Substitutions in a minibinder designed against an NlpC/P60 family protein

The target is an NlpC/P60 family protein from Enterobacterales.

Target sequence: MNVIAPCGVEIPLEGRAYAFGVFDCWTLCRDYLKREFGVNMDLCAHLHVPNWWNGDKDILSDNFESQGLVKMPHGTEPKKGDLFFMKIGAKMPDHCAVYVGDNLILHHQTNRLSSKAIYGGMYRKCTVHHLRHRDLL

Starting binder sequence: MKEERRVTVEVRGFDPKKEMPEVGKIVDAANKALRKSGFTPTDTAFYPVPSPDGPNRVALRVEYDKRRN

Backbone model:
Amino acid sequence: MNVIAPCGVEIPLEGRAYAFGVFDCWTLCRDYLKREFGVNMDLCAHLHVPNWWNGDKDILSDNFESQGLVKMPHGTEPKKGDLFFMKIGAKMPDHCAVYVGDNLILHHQTNRLSSKAIYGGMYRKCTVHHLRHRDLL
Amino acid sequence: MKEERRVTVEVRGFDPKKEMPEVGKIVDAANKALRKSGFTPTDTAFYPVPSPDGPNRVALRVEYDKRRN
């Protein structure tokens, strides 16, 4: 979602109500990268399949290369704009978040308002892929 | 060549700092209804709208296309 208004009115990244395919974990990360770095990523096909996290396919991991995301080596220090694909409650990665600096992630959990959280403890343990867009390498 | 089927949903004249939760609920309801007919969101945009209270009002436009076989 392209959330920067042409008139300079900022569209909030926090406090969004969940709306699959429009306001969800992926579109929040996409909007952050567009606003902060001018990076463009598409609405991915996974956003058109409700409850994709309950399926047998790792839709997030199967599609990140097509969006220009590169898998970072284990132990890479987080940098503003990095994405974390997480496995929180499903057999495949079911959540993504963006690193916003200062040990904080911005994320949008299903049926919750979007929010920041400390990137530590459970979120670090649940991270399956640490990704960076190739334009930010 | 098949004809394009498109739906546009627009929520106009809201303050994004105050009303995003309510707008989100409206859009979620629209997404659910349109998905039953095979439409999925393919684009979103915010743009300014005129307001007597100043330039802090926007519209959210969501485009939906029907899946093709």

All structures and binding effects described here are model predictions, and experiments could show otherwise.

The first mutant of the binder is Pro41Trp/Tyr47Ile. Both positions lie in the second strand, where Pro41 rests against target Gly21, Val22 and His48 and hydrogen-bonds to His48 through its backbone, while Tyr47 has no consistent contact. Predicted affinity falls, and the starting design remains the current lead. No reliable binding mode emerges. Tryptophan may be too bulky for the proline's site, although the edit at position 47 could also contribute.

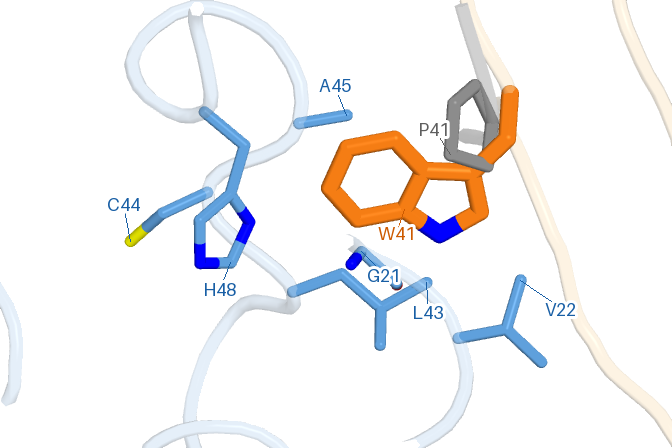
Binder Pro41Trp beside target Gly21, Val22 and His48, with the old side chain in gray, the new one in orange and target residues in blue. In every panel, a dashed line is a polar contact in that particular model; the text goes by what most predictions agree on, which may be fewer bonds.

Lys17Leu/Phe46Met/Leu60Ile alters a loop lysine that grazes target Pro12, a second-strand phenylalanine lying against target Val3, Ile11 and Phe23, and a third-strand leucine that also meets Phe23. The combination is predicted to be damaging, and the binder cannot be placed with confidence. Reshaping two neighbours of target Phe23 may spoil the fit even though both stay hydrophobic.

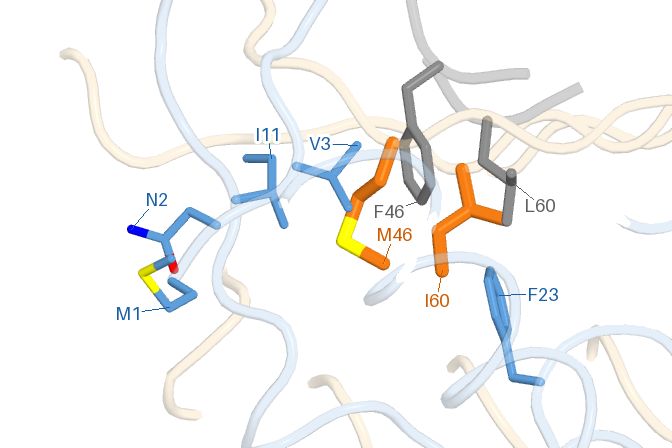
Binder Phe46Met and Leu60Ile with target Val3, Ile11 and Phe23.

Lys17Leu/Pro21Asp pairs the same loop edit with replacement of a first-helix proline that contacts target Leu113. Predicted affinity falls, with no well-defined complex. A carboxylate beside a leucine could be unfavorable, but its effect cannot be separated from that of Lys17Leu.

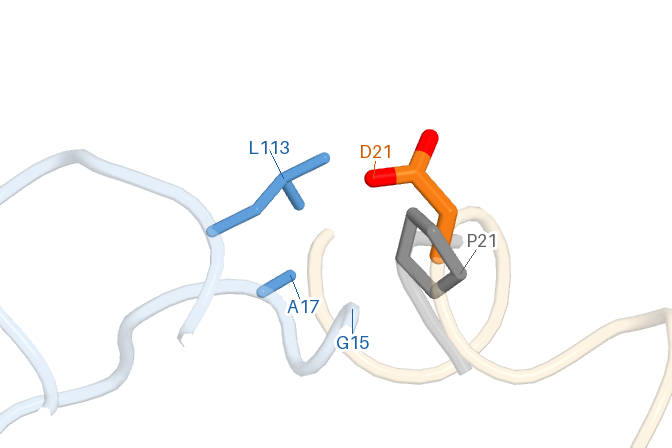
Binder Pro21Asp with target Gly15, Ala17 and Leu113.

Arg35Asn/Phe46Thr replaces a first-helix arginine that leans on target Phe20 and Pro50, along with the ring covering target Val3, Ile11 and Phe23. These edits are predicted to be damaging and leave the binding mode uncertain. Both introduce shorter, polar side chains, which probably cover less of these nonpolar surfaces.

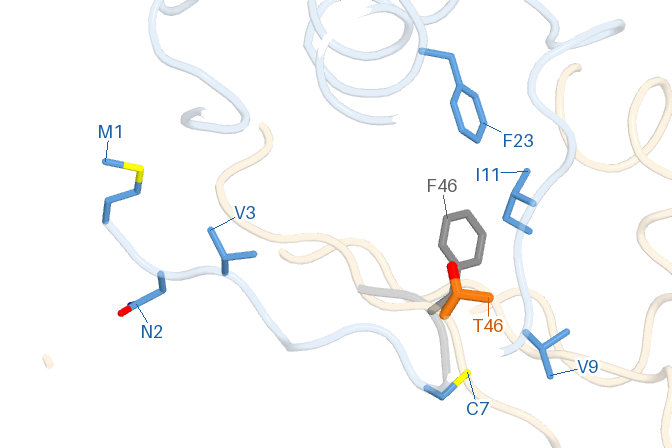
Binder Phe46Thr with target Val3, Ile11 and Phe23.

Phe46Trp alone enlarges that same ring. Predicted affinity is essentially unchanged, and the current lead keeps phenylalanine. Tryptophan retains target Ile11 and Phe23 but loses Val3, suggesting that the patch accepts a larger aromatic group without rewarding it.

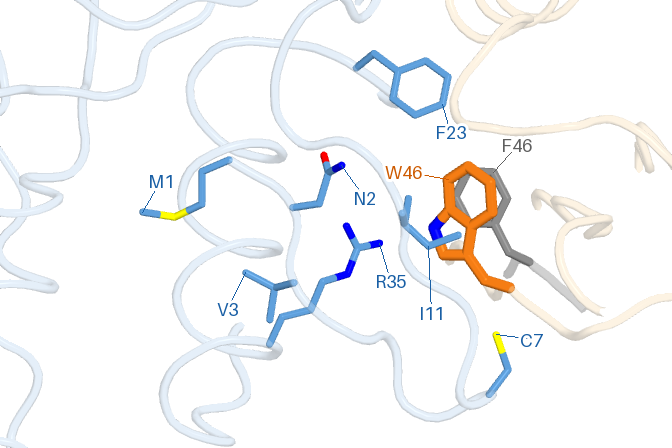
Binder Phe46Trp with target Val3, Ile11 and Phe23.

Arg35Glu/Phe46Asp puts acids in place of the arginine near target Phe20 and Pro50 and the phenylalanine on the Ile11 patch. The pair is predicted to be tolerated, with no clear gain, and is not kept. Binder Glu35 has no stable contact, but the binder shifts so that Asp46 lies along target Gly8 to Ile11, hydrogen-bonds to the backbone of Val9, Glu10 and Ile11, and forms a salt bridge with the target's own Arg35. Elsewhere, binder Phe14, Pro16 and Val58 gain contacts while Met20 and Pro48 lose some. The polar network and new packing plausibly compensate for the missing ring.

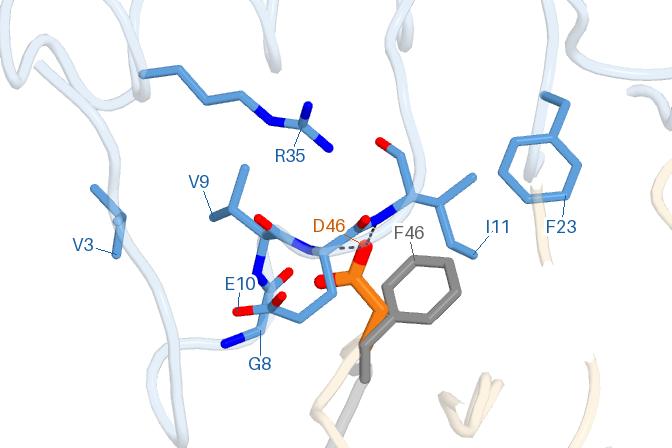
Binder Phe46Asp with target Gly8, Val9, Glu10, Ile11 and Arg35.

Thr44Ile changes a second-strand residue that touches target Val22. Predicted affinity rises, and this mutant becomes the current lead. Isoleucine keeps Val22 and also reaches target Leu43, although binder Val27 loses contact with target Ala19. A larger, fully nonpolar side chain probably suits this aliphatic surface better than one bearing a hydroxyl.

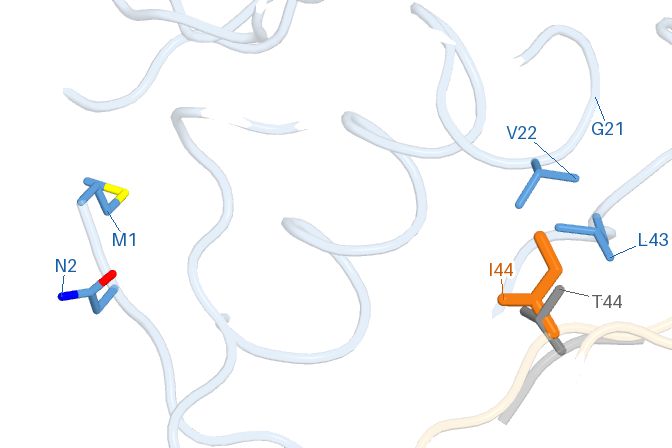
Binder Thr44Ile with target Gly21, Val22 and Leu43.

On this background, Phe46Val removes the ring that now contacts target Ile11 and Phe23. The edit is predicted to be damaging, and no dependable arrangement is found. Valine likely offers neither the reach of an aromatic ring nor the polar bonds available to aspartate.

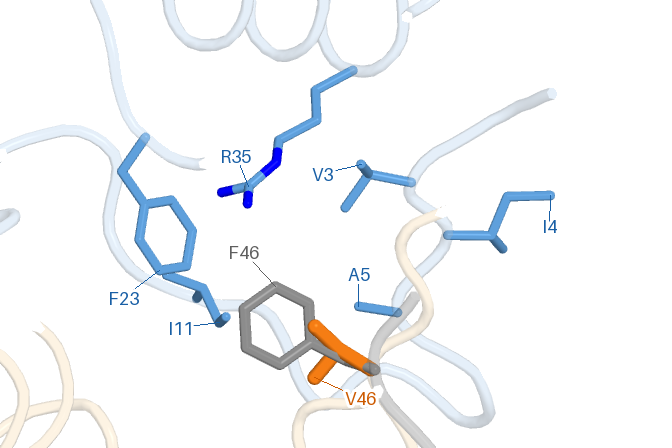
Binder Phe46Val with target Val3, Ile11 and Phe23.

Val27Tyr enlarges a first-helix residue that sits against target Val22. Predicted affinity falls. The binder's placement becomes uncertain, possibly because a phenol ring does not fit between the helix and the target.

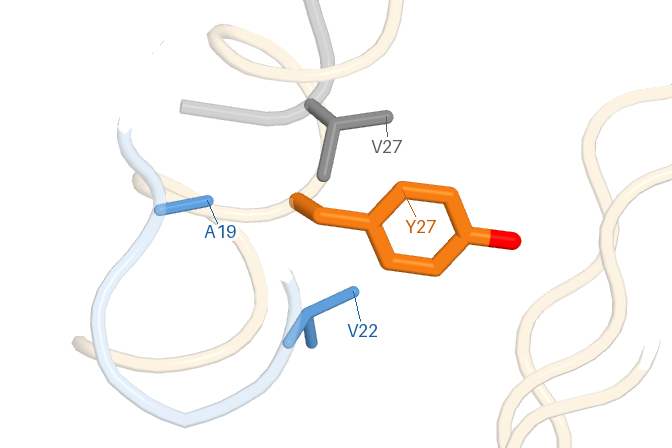
Binder Val27Tyr with target Ala19 and Val22.

Val58Gln/Leu60Lys alters two third-strand residues that touch target Val9 and Phe23, respectively. Predicted affinity falls sharply, and no credible complex is obtained. Burying an amide and a charge against nonpolar side chains would cost them their hydration, a likely explanation, though each edit's share is unknown.

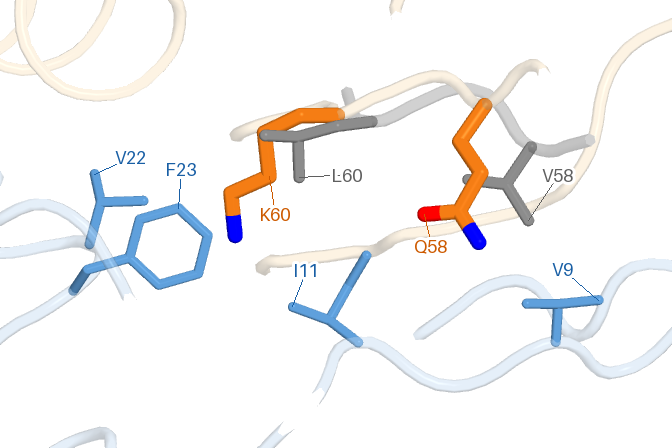
Binder Val58Gln and Leu60Lys with target Val9, Ile11, Val22 and Phe23.

Pro16Ala/Ile44Met/Pro55Ala replaces a loop proline resting on target Val9 and Ile11, the isoleucine on target Val22 and Leu43, and another loop proline that only brushes Val9. The set is predicted to be strongly advantageous, and all three edits enter the current lead. The binder repositions, with Ala16 meeting target Pro12 and Ala55 making no lasting contact. Met44 spans target Val22, Phe23 and Leu43, and its backbone hydrogen-bonds to target Arg30. Binder Val27 gains target Phe23, and Thr40 and Pro41 gain target Ala45, while Thr40 leaves target His48 and Pro48 leaves target Cys7. The long, flexible methionine may fill the hydrophobic site more fully, but removing the prolines may also help the loops settle.

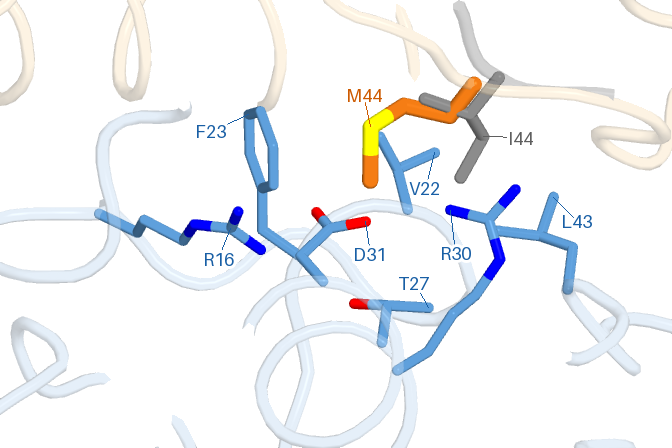
Binder Ile44Met with target Val22, Phe23, Arg30 and Leu43.

In Lys17Asp/Phe46Gly, the loop lysine starts without a steady partner, whereas the phenylalanine contacts target Ile11, Pro12 and Phe23. Predicted affinity falls steeply, and the binding mode is unresolved. Glycine removes the side chain and tends to destabilize strands, either of which could matter, as could the charge reversal at position 17.

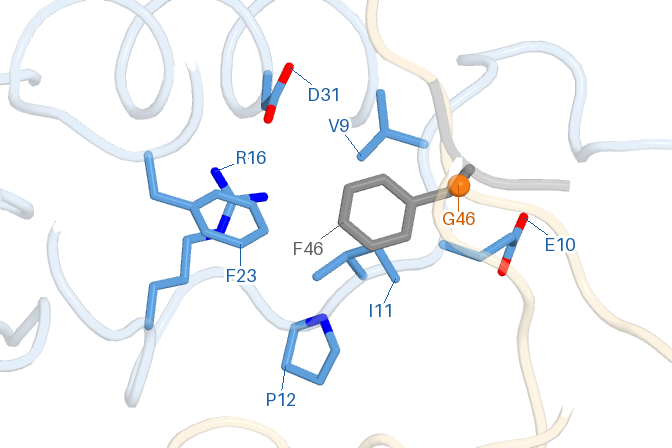
Binder Phe46Gly with target Ile11, Pro12 and Phe23.

Pro21Asn/Met44His/Pro48Gln changes the helix proline skimming target Gly15 and Ala17, the methionine on target Val22, Phe23 and Leu43, and a second-strand proline on target Val9. This mutant is predicted to be severely damaging. Asn21 makes only glancing contacts, and Gln48 keeps Val9 while adding target Cys7. His44 touches target Val22 and Thr27 and hydrogen-bonds to Asp31, but gives up Phe23, Leu43 and the backbone bond to Arg30. Binder Thr40 and Pro41 also lose target Ala45. The new hydrogen bond apparently does not repay the lost packing, although the histidine is not tested alone.

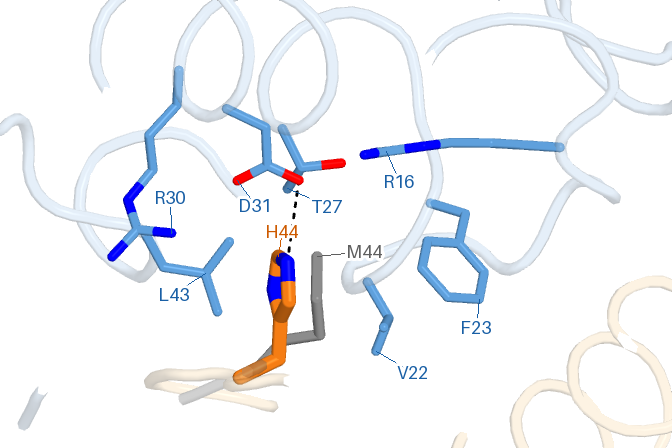
Binder Met44His with target Val22, Phe23, Thr27, Asp31 and Leu43.

Asn31Tyr/Asn56Gln/Tyr64Phe replaces a first-helix asparagine that hydrogen-bonds to the backbone of target Phe20, plus loop and third-strand residues that lightly touch target Glu10 and Val22, respectively. Predicted affinity falls a long way, with no trustworthy placement of the binder. Loss of the Asn31 hydrogen bond is a plausible cause, but the other edits cannot be excluded.

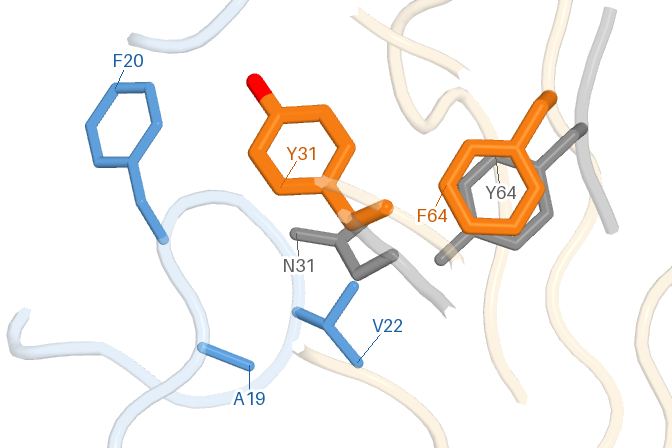
Binder Asn31Tyr and Tyr64Phe with target Ala19, Phe20 and Val22.

Lys17Val/Val27Ile alters the unpartnered loop lysine and the helix valine now lying against target Phe23. The pair is predicted to be highly damaging and yields no reliable complex whose contacts could explain why. Position 27 may have little spare room, consistent with the tyrosine result, or the loop may depend on its lysine.

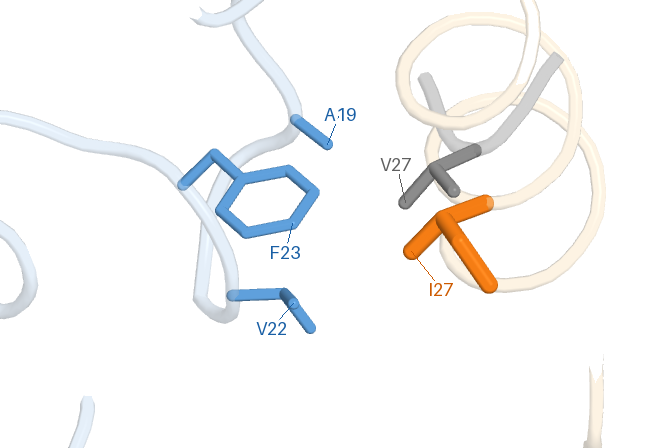
Binder Val27Ile with target Ala19, Val22 and Phe23.

Asp28Ala/Pro41Ala trims a first-helix aspartate that contacts target Ala19 and the proline against target Gly21, Val22 and Ala45. Predicted affinity rises, and both edits join the current lead. Ala28 only grazes target Ala17, Tyr18 and Ala19, Ala41 lightly meets target Gly21, Val22 and Leu43, and binder Thr40 loses Ala45. These lighter contacts do not explain the gain. Removing a partly buried charge or stabilizing the helix with alanine might contribute.

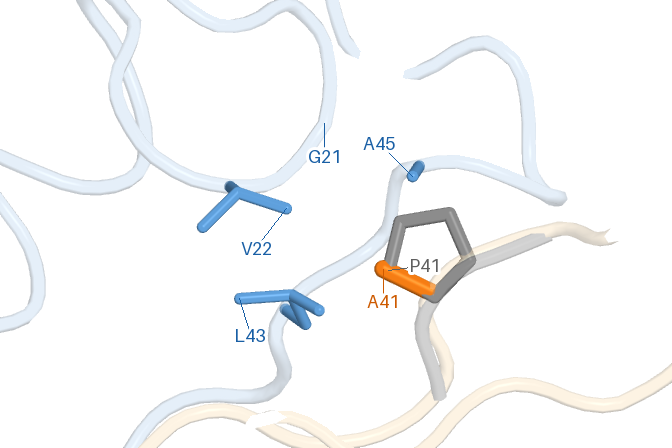
Binder Pro41Ala with target Gly21, Val22, Leu43 and Ala45.

Gly24Pro changes a first-helix glycine in marginal contact with target Ala17 and Phe23. The edit is predicted to be damaging. Proline presses more closely on both, and the binder shifts, bringing Met20 into a backbone hydrogen bond with target Ala17 and Lys25 against the same residue. However, binder Val27 trades target Phe23 for Val22, Ala16 loses target Pro12, and Asn31 loses target Ala19. The local gains seem to be outweighed by this displacement, or by the strain proline can impose on a helix.

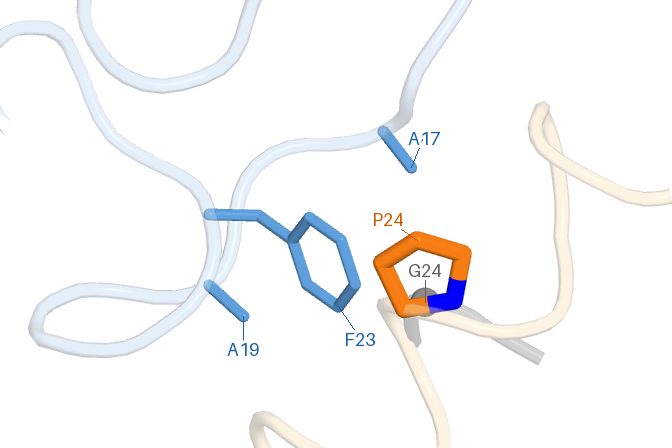
Binder Gly24Pro with target Ala17, Ala19 and Phe23, the old binder superimposed on the new pose.

Lys17Arg/Pro21Asn/Thr40Leu replaces residues that now just reach target Glu10 and Gly15, respectively, and a second-strand threonine with no persistent contact. Predicted affinity falls sharply. Arg17 nevertheless forms a salt bridge with Glu10, Asn21 hydrogen-bonds to the backbone of target Gly15 and Ala17, and Leu40 brushes target Ala45. Binder Arg35 and Met44 gain contacts too, but Ala16, Val27 and Asn31 lose the same packing as in Gly24Pro. Polar bonds that compete with water may be a poor exchange for that packing, though the contacts do not clearly account for so large a drop.

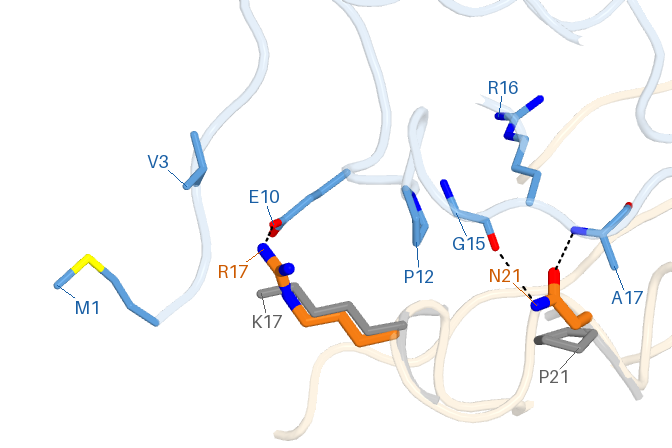
Binder Lys17Arg and Pro21Asn with target Glu10, Gly15 and Ala17, the old binder superimposed on the new pose.

Ala16Met/Met44Glu changes the loop alanine on target Pro12 and the methionine on target Val22, Phe23 and Leu43. The mutant is predicted to be severely damaging, and its binding mode is undefined. Glutamate probably suits the hydrophobic site poorly, and the larger residue at position 16 may crowd Pro12.

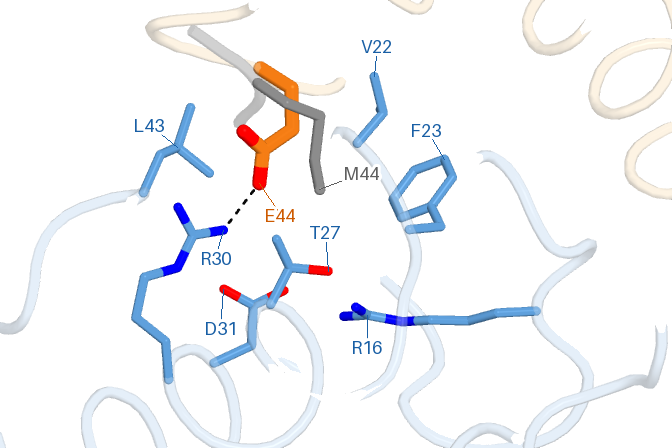
Binder Met44Glu with target Val22, Phe23, Arg30 and Leu43.

The best design overall carries Pro16Ala/Asp28Ala/Pro41Ala/Thr44Met/Pro55Ala. Its predicted affinity is far above that of the starting design, and its interface is modelled with confidence.

Final binder sequence: MKEERRVTVEVRGFDAKKEMPEVGKIVAAANKALRKSGFTATDMAFYPVPSPDGANRVALRVEYDKRRN

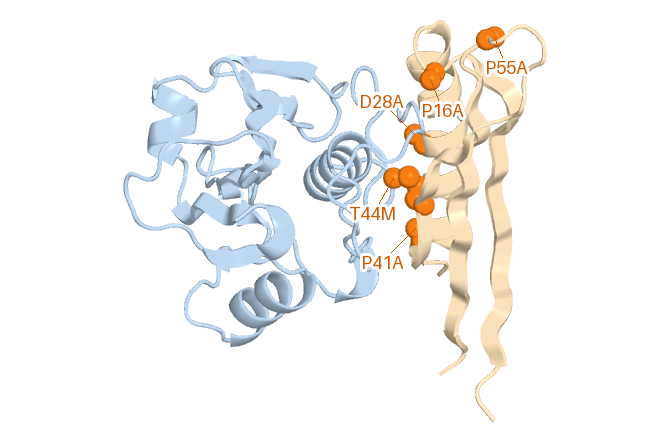
The whole final complex, with the target in pale blue, the binder in pale orange and side chains that differ from the start as orange spheres.

The predictions favor a binder that covers the nonpolar surface around target Ile11, Pro12, Val22, Phe23 and Leu43. Binder position 44 does best with a sizeable hydrophobic side chain: isoleucine helps on its own, and methionine belongs to the best combination. Position 46 favors phenylalanine or tryptophan, with aspartate an even alternative seen only alongside Arg35Glu in a shifted arrangement. Binder Met20, Val27 and Leu60 surround target Phe23, while Ala16, Pro48 and Val62 cover target Pro12, Val9 and Val22, respectively. Around this core, binder Asn31 hydrogen-bonds to the backbone of target Phe20, Arg35 rests on that residue, Asp43 forms a salt bridge with target Arg30, and Asn56 hydrogen-bonds to target Glu10. Alanines at binder positions 16, 28, 41 and 55 are favored in combination, without individual credit.

The predictions disfavor enlarging binder Val27, placing proline at position 24 and shrinking position 46 to valine. On the less direct evidence of combined edits, they also argue against histidine or glutamate at 44, polar residues at 21, 58 and 60, and replacing Lys17 or Asn31. Extra hydrogen bonds and salt bridges bring no predicted gain here when they come at the expense of existing nonpolar packing.